User: What is the target, and where does the nanobody sit on it? These are the sequences.

Target: VLSDPDTVADYLRFHLGQEKVEVSVALLLNRQNQLIAVRELSRGTVAENTIYIREIVKLALDEYADSLIIAHNHPGGSPEPSQEDIMFTRRLAQAMSLVDVSLLDHFIVTAQTVRSFRQLGLM

Starting nanobody: QVQLVETGGGLVQPGGSLRLSCTASGFTYDNFLDNWVRQAPGKGLEWLSLITGVGGSTSYADSVKGRFTISRDNAKNTLYLQMNSLQPDDTAVYFCARLDLGITGDRVDFSLHWGQGTQVTVSS

Modelled complex:
């Protein structure tokens, strides 16, 4: 029997938390804040898992998104954002704002927990 | 009161096909993401596929890509999973799940709702 779990944490853990490699996804929303697409941004080892901001900008524009949410897992189990994650998230938010797209939040997912950049004050 | 009800499970021979349905009722919002998920005996949950309520954008797990097709009938508020080329490894309880999305200011809220599941058994 499935319980009625915590919404964001359980969905993200369910979707990403069992991945054995680092996976990043974007949830894309229109001007009415409706979810119009879910897209994988990257998958693989750290050395080969480079996310270019220009590709995220292109994706958002191609999908006609007005806002997005990003999430990625940490297969090693630490829910703490790295300094690289923080810098990337701030640069992405700035880049998106220049093309009139809002970055609403960034979630880090482990098998046990989910952390929100907005709730942590990192955005 | 919100409810998701799965139907269409059953016993099928290897190589066969089934179509699962999930009828939603009591939901008042149209901003949602519908999912199919399964749980094989003694295993954890496995996400299979999703479809957005607006635009009908889909995604699939690699394990079912090319064999399973997710779709919706908006008039009937019903989610479907067409399962082809079924193998014994596909034996599981299949659940539908709806993620409702609410955004208020800079706050993102999700509500996750589950059906009770329908058994699919693939056996010769």
């Amino acid at each position: 029997v499935l319980s009625d779990p915590d919404t964001v944490a359980d969905y993200l853990r369910f979707h990403l938390g069992q991945e054995k490699v680092e996976v990043s996804v974007a949830l894309l929303l229109n001007r009415q804040n409706q979810l119009i697409a879910v897209r994988e941004l990257s998958r693989g080892t750290v050395a080969e898992n480079t996310i270019y901001i220009r590709e995220i900008v292109k994706l958002a524009l191609d999908e006609y998104a007005d806002s997005l949410i990003i999430a990625h897992n940490h297969p090693g189990g630490s829910p703490e954002p790295s300094q690289e994650d923080i810098m990337f998230t701030r640069r992405l938010a700035q880049a998106m704002s220049l093309v009139d797209v809002s970055l609403l939040d960034h979630f880090i997912v482990t098998a046990q927990t989910v952390r929100s950049f907005r709730q942590l004050g990192l955005m | 009161q919100v409810q998701l009800v799965e139907t269409g499970g059953g016993l099928v021979q290897p190589g066969g096909s089934l179509r699962l349905s999930c009828t939603a009722s009591g939901f008042t919002y149209d901003n949602f993401l519908d999912n199919w998920v399964r749980q094989a005996p003694g295993k954890g949950l496995e996400w299979l596929s999703l479809i957005t309520g607006v635009g009908g954008s889909t995604s699939y797990a690699d394990s079912v890509k090319g064999r399973f097709t997710i779709s919706r009938d908006n008039a009937k508020n019903t989610l479907y999973l067409q399962m082809n080329s079924l193998q014994p490894d596909d034996t599981a309880v299949y659940f539908c799940a709806r993620l409702d999305l609410g955004i208020t200011g800079d706050r993102v809220d999700f509500s996750l709702h589950w059906g009770q599941g329908t058994q699919v058994t693939v056996s010769s």

Reply: The target is the MPN domain of UPF0758 protein NMCC_1157 from Neisseria meningitidis serogroup C. Its site centers on a helix bearing Val8, Tyr11 and Phe14, and a loop and strand running from Asn33 to Arg39. All structures and outcomes here are computed, not measured. Numbering is sequential along each chain, and residues are the nanobody's unless assigned to the target.

User: What do F110P and S111E do in CDR3?

Reply: Predicted affinity falls, so the start remains the working design. Pro110 still meets target Val8, as Phe110 does, but Glu111 loses serine's faint touch on target Thr7. Asn31 and Leu101 also lose contacts, suggesting a disturbance that spreads beyond the mutations.

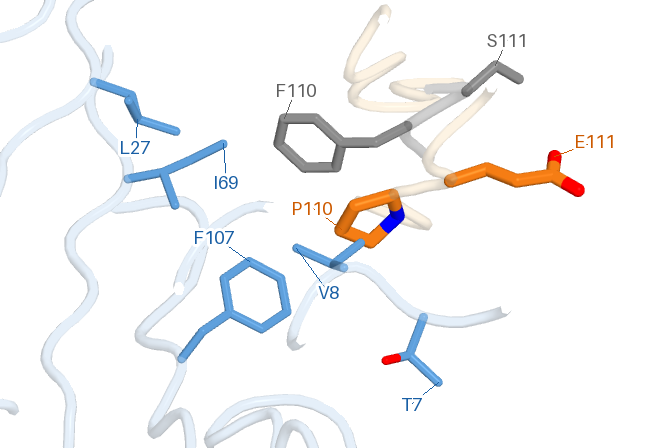
F110P and S111E, with old side chains gray and new ones orange, near target Thr7, Val8 and Ile69 in blue. Throughout, dashed lines are the polar contacts of just the one model drawn; the description keeps to bonds found in a majority of the models.

User: What about V54I in CDR2 with L99K in CDR3?

Reply: The pair is predicted to be very damaging and is dropped. Val54 rests against target Gln34 and Ile36, and Leu99 against target Tyr11, but the variant cannot be placed reliably. Burying lysine's charge may be costly, though the mutations are not separated.

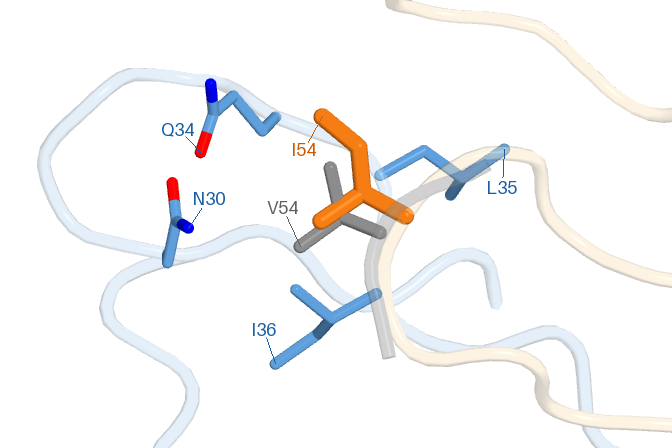
V54I beside target Gln34, Leu35 and Ile36.

User: And N35I in CDR1 with D106G in CDR3?

Reply: Predicted affinity rises, and both enter the working design. Asn35 only grazes target Tyr11, whereas Ile35 packs against target Tyr11 and Phe14. Gly106 gives up aspartate's salt bridge to target Arg118, while Ser59 gains a hydrogen bond to the backbone of target Val38. A nonpolar side chain against aromatic rings plausibly outweighs the lost bridge.

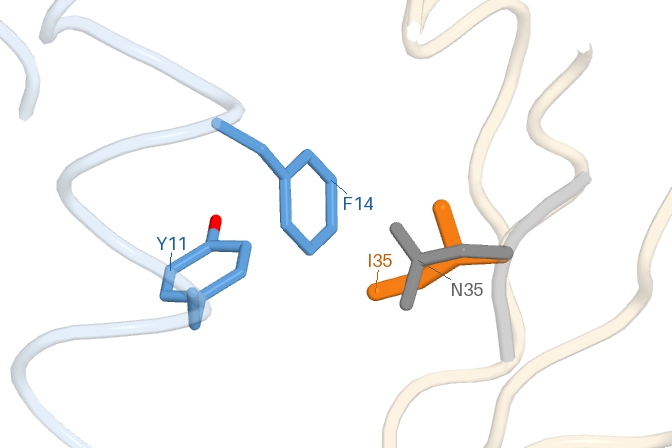
N35I with target Tyr11 and Phe14.

User: How do S57D in CDR2 and D109H in CDR3 fare?

Reply: They are predicted to be tolerated, without gain, and are not kept. Asp57 turns serine's hydrogen bond with target Arg39 into a salt bridge, while His109 loosens the contact with target Ser3. Leu112 gains packing on the target helix as Thr52 and Ser59 lose contacts, so the effects may cancel.

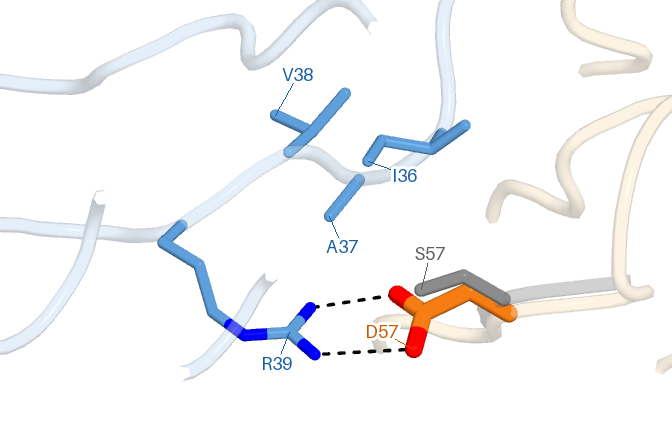
S57D near target Ala37 and Arg39.

User: What happens with L99I and S111Y in CDR3?

Reply: Predicted affinity holds level, and the working design stands. Ile99 lies against target Tyr11 just as leucine does. Tyr111 trades a light touch on target Thr7 for packing on target Ser3, with no evident net benefit.

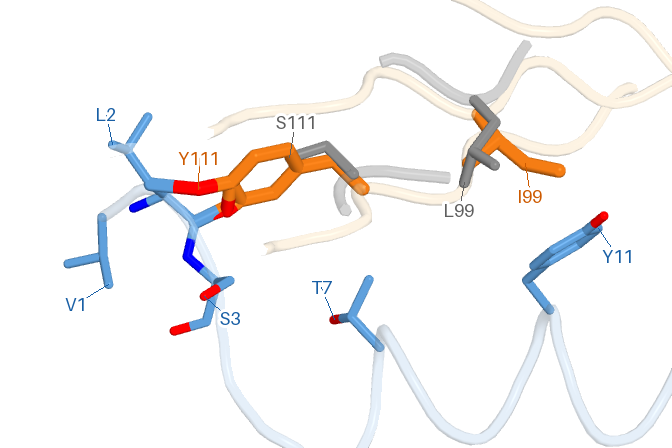
S111Y and L99I with target Ser3, Thr7 and Tyr11.

User: And I103S with F110L, in the same loop?

Reply: This variant is much less likely to bind, by the model, and is set aside. Ile103 contacts target Asn33, and Phe110 covers target Val8 and Leu27. Both replacements offer less nonpolar surface, a possible cause, but there is no dependable structure to check.

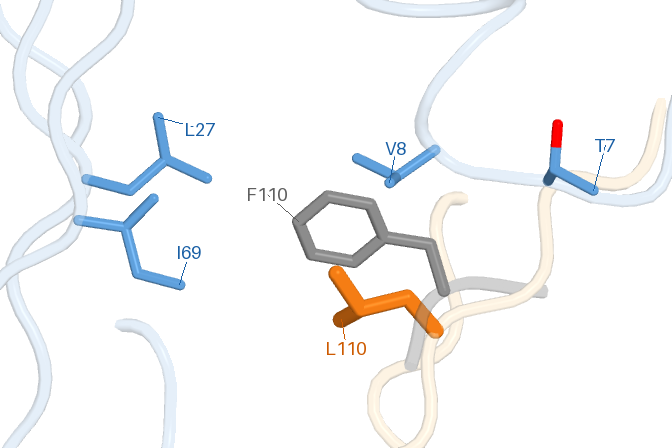
F110L among target Val8, Leu27 and Ile69.

User: What comes of L50K in CDR2 with L101Y in CDR3?

Reply: Predicted affinity falls steeply, so both leucines stay. Leu50 sits on target Val38 and Leu101 on target Leu29; where their replacements lie is uncertain. A charge and a bulkier ring may suit these aliphatic surfaces poorly.

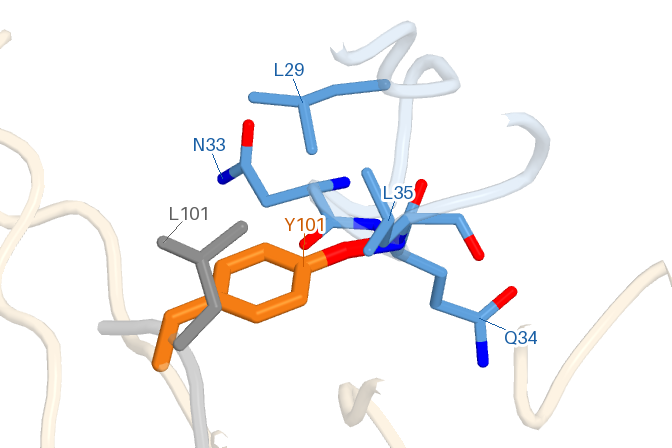
L101Y near target Leu29, Asn33 and Leu35.

User: What about the CDR3 pair L99A and F110H?

Reply: This step is predicted to be severely damaging and is discarded. Ala99 no longer reaches target Tyr11. His110 keeps the contact with target Val8 and adds a backbone hydrogen bond to target Thr7, but loses target Leu27. Lost hydrophobic packing probably costs more than that bond returns.

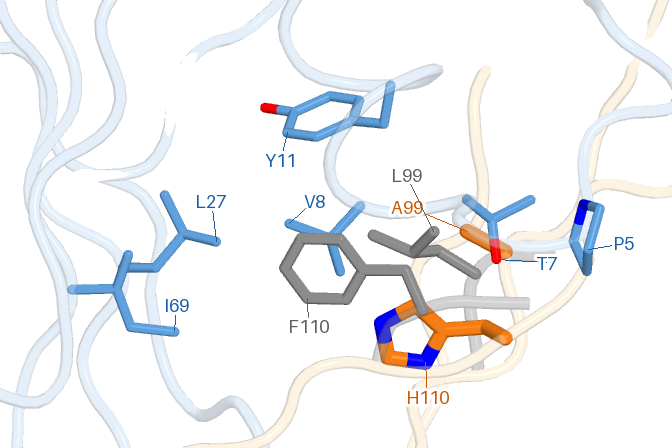
F110H and L99A with target Thr7, Val8, Tyr11 and Leu27.

User: How about G55R in CDR2 with I103V in CDR3?

Reply: The pair is predicted to be advantageous and joins the working design. Gly55 has no lasting partner, but Arg55 lies along target Ile36 and forms a salt bridge with target Glu63, also hydrogen bonding to its backbone. Val103 retains target Asn33 and adds target Leu104. At target Ile36, Thr52 gains a backbone hydrogen bond while Val54 loses contact. The charge pairing is a plausible contributor, though it is not isolated.

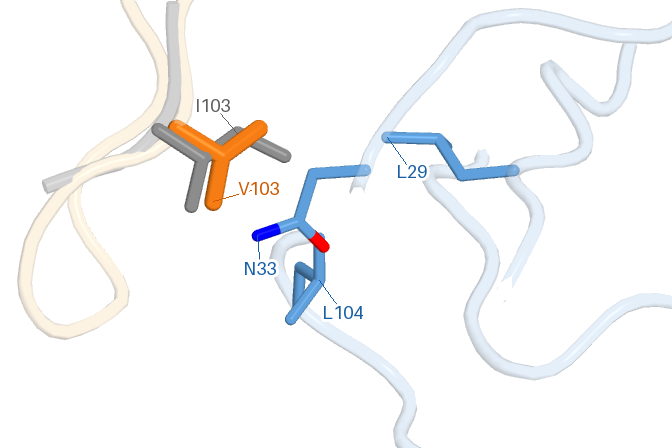
I103V beside target Leu29, Asn33 and Leu104.

User: And L33I in CDR1 with D109S in CDR3?

Reply: The variant is about as likely to bind, by the model, and is not adopted. Leu33 touches target Tyr11, Leu35 and Val38, of which Ile33 keeps only Leu35. Ser109 brushes target Val8, where aspartate has no stable contact. The contacts do not explain why the lost packing costs so little.

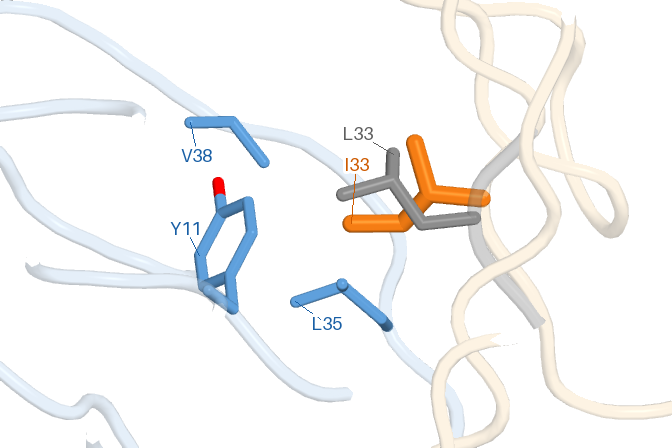
L33I with target Tyr11, Leu35 and Val38.

User: What do V108P and S111Y do in CDR3?

Reply: Predicted affinity rises sharply, and both are carried forward. Pro108 gives up valine's packing on target Ile69 and Leu104, only skimming target Asn33, and Val103 loses its contacts too. However, Tyr111 packs against target Leu2 and Ser3 where serine is unengaged, and the Phe110 backbone hydrogen bonds to target Thr7. Since S111Y brings no gain alongside L99I, proline may reshape the loop to suit it, although the surrounding design also differs.

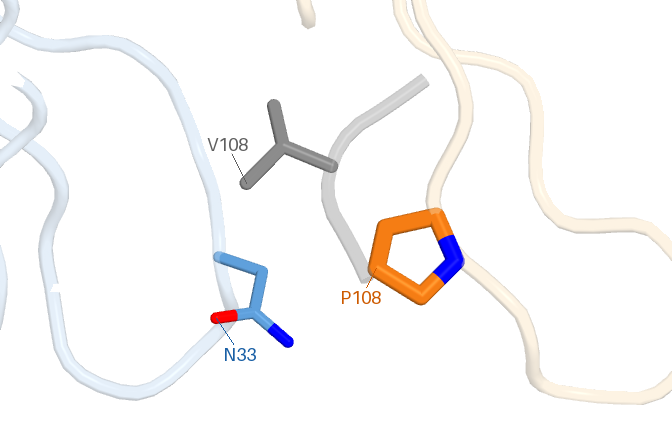
V108P near target Asn33, with the old binder laid onto the new pose.

User: What about N31Y in CDR1 with D109L in CDR3?

Reply: Binding becomes far less likely, by the model, and neither is kept. Asn31 hydrogen bonds to the backbone of target Asn33 and Leu35, while Asp109 has no regular partner. No trustworthy complex emerges, but tyrosine probably cannot reproduce the small amide's bonds.

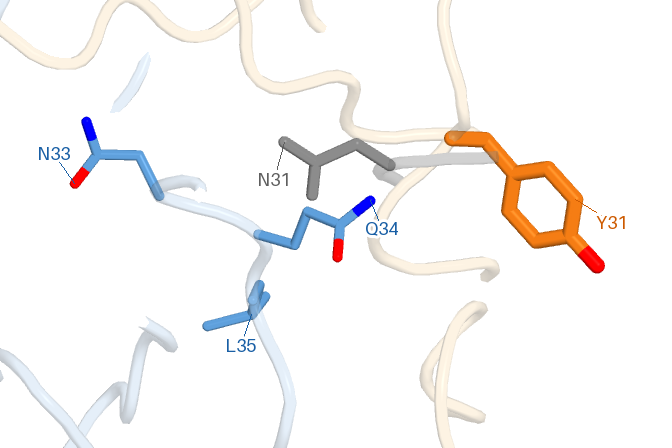
N31Y beside target Asn33, Gln34 and Leu35.

User: And T52I in CDR2 with Y111K in CDR3?

Reply: These are predicted to be highly damaging, leaving the working design unchanged. Thr52 fits against target Leu35, Ile36 and Ala37, hydrogen bonding to the backbone there. Isoleucine lacks its hydroxyl, and lysine lacks tyrosine's ring for packing on target Leu2 and Ser3. Either could matter, as the variant's placement is unresolved.

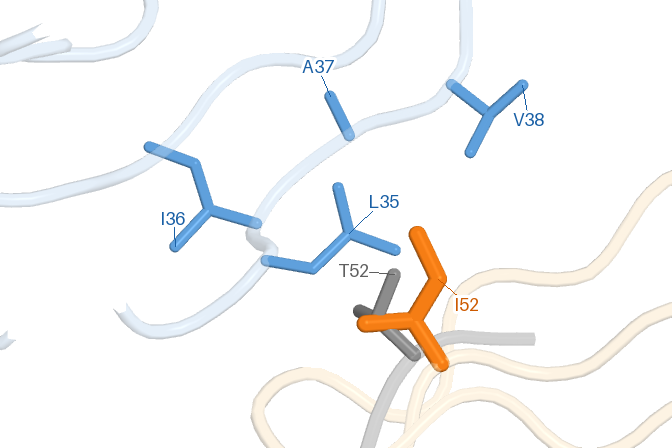
T52I along target Leu35, Ile36 and Ala37.

User: How do I35P in CDR1 and L101P in CDR3 fare?

Reply: Predicted affinity falls a long way, and both are rejected. Ile35 engages target Tyr11 and Phe14, while Leu101 now scarcely meets target Asn33. The variant has no convincing bound arrangement. Proline restricts the backbone and removes an amide hydrogen, so it may distort the nanobody itself.

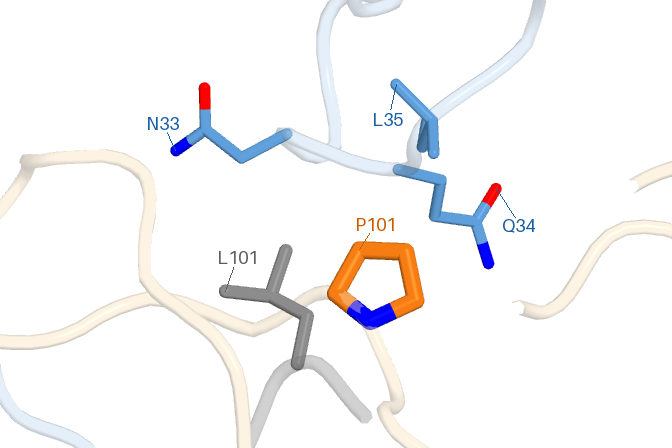
L101P near target Asn33, Gln34 and Leu35.

User: What about T52Y and R55S in CDR2?

Reply: The variant is far less likely to bind, by the model, and is not retained. Its contacts cannot be read with confidence. Tyrosine may crowd the target strand where Thr52 fits, and serine cannot replace arginine's salt bridge to target Glu63.

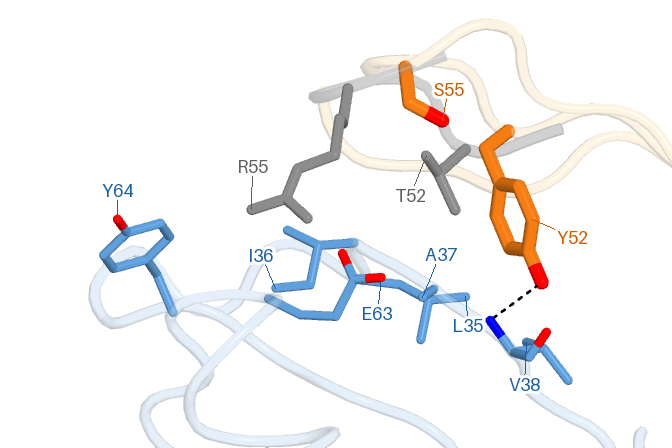
T52Y and R55S with target Ile36, Ala37 and Glu63.

User: Which design ranks best overall?

Reply: The one carrying N35I, G55R, I103V, D106G, V108P and S111Y. Its predicted affinity is far above the start's, and its interface is modeled with confidence.

Final nanobody: QVQLVETGGGLVQPGGSLRLSCTASGFTYDNFLDIWVRQAPGKGLEWLSLITGVRGSTSYADSVKGRFTISRDNAKNTLYLQMNSLQPDDTAVYFCARLDLGVTGGRPDFYLHWGQGTQVTVSS

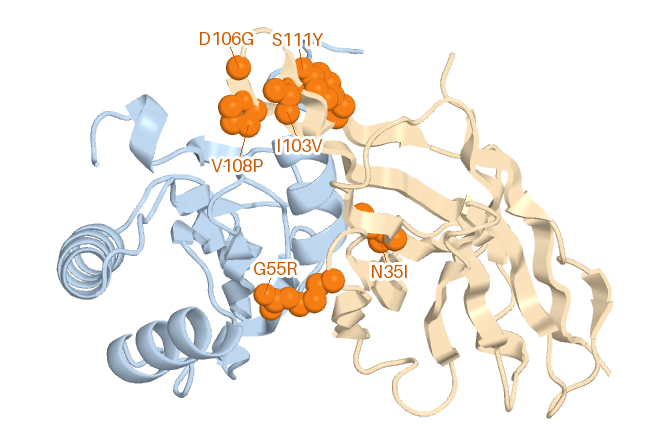
The final complex, with the target pale blue, the nanobody pale orange and side chains that differ from the start as orange spheres.

User: So what does this target want from a binder?

Reply: The predictions favor hydrophobic cover for its helix. Ile35 and Leu99 meet target Tyr11, framework Val37, Leu45, Trp47 and Trp114 surround target Phe14, and Phe110 covers target Val8. Nearby, they favor aromatic Tyr111 on target Leu2 and Ser3, paired with Pro108.

Along the target's loop and strand, they favor compact polar side chains, Asn31 and Thr52, that bond to its backbone, with nonpolar Leu50 on target Val38 and positive Arg55 reaching target Glu63. Isoleucine appears tolerated at nanobody positions 33 and 99.

Because the mutations come in pairs, individual blame is uncertain, but the predictions discourage lysine at nanobody positions 50, 99 and 111, alanine at 99, larger side chains at 31 and 52, proline at 35 and 101, and replacing Phe110.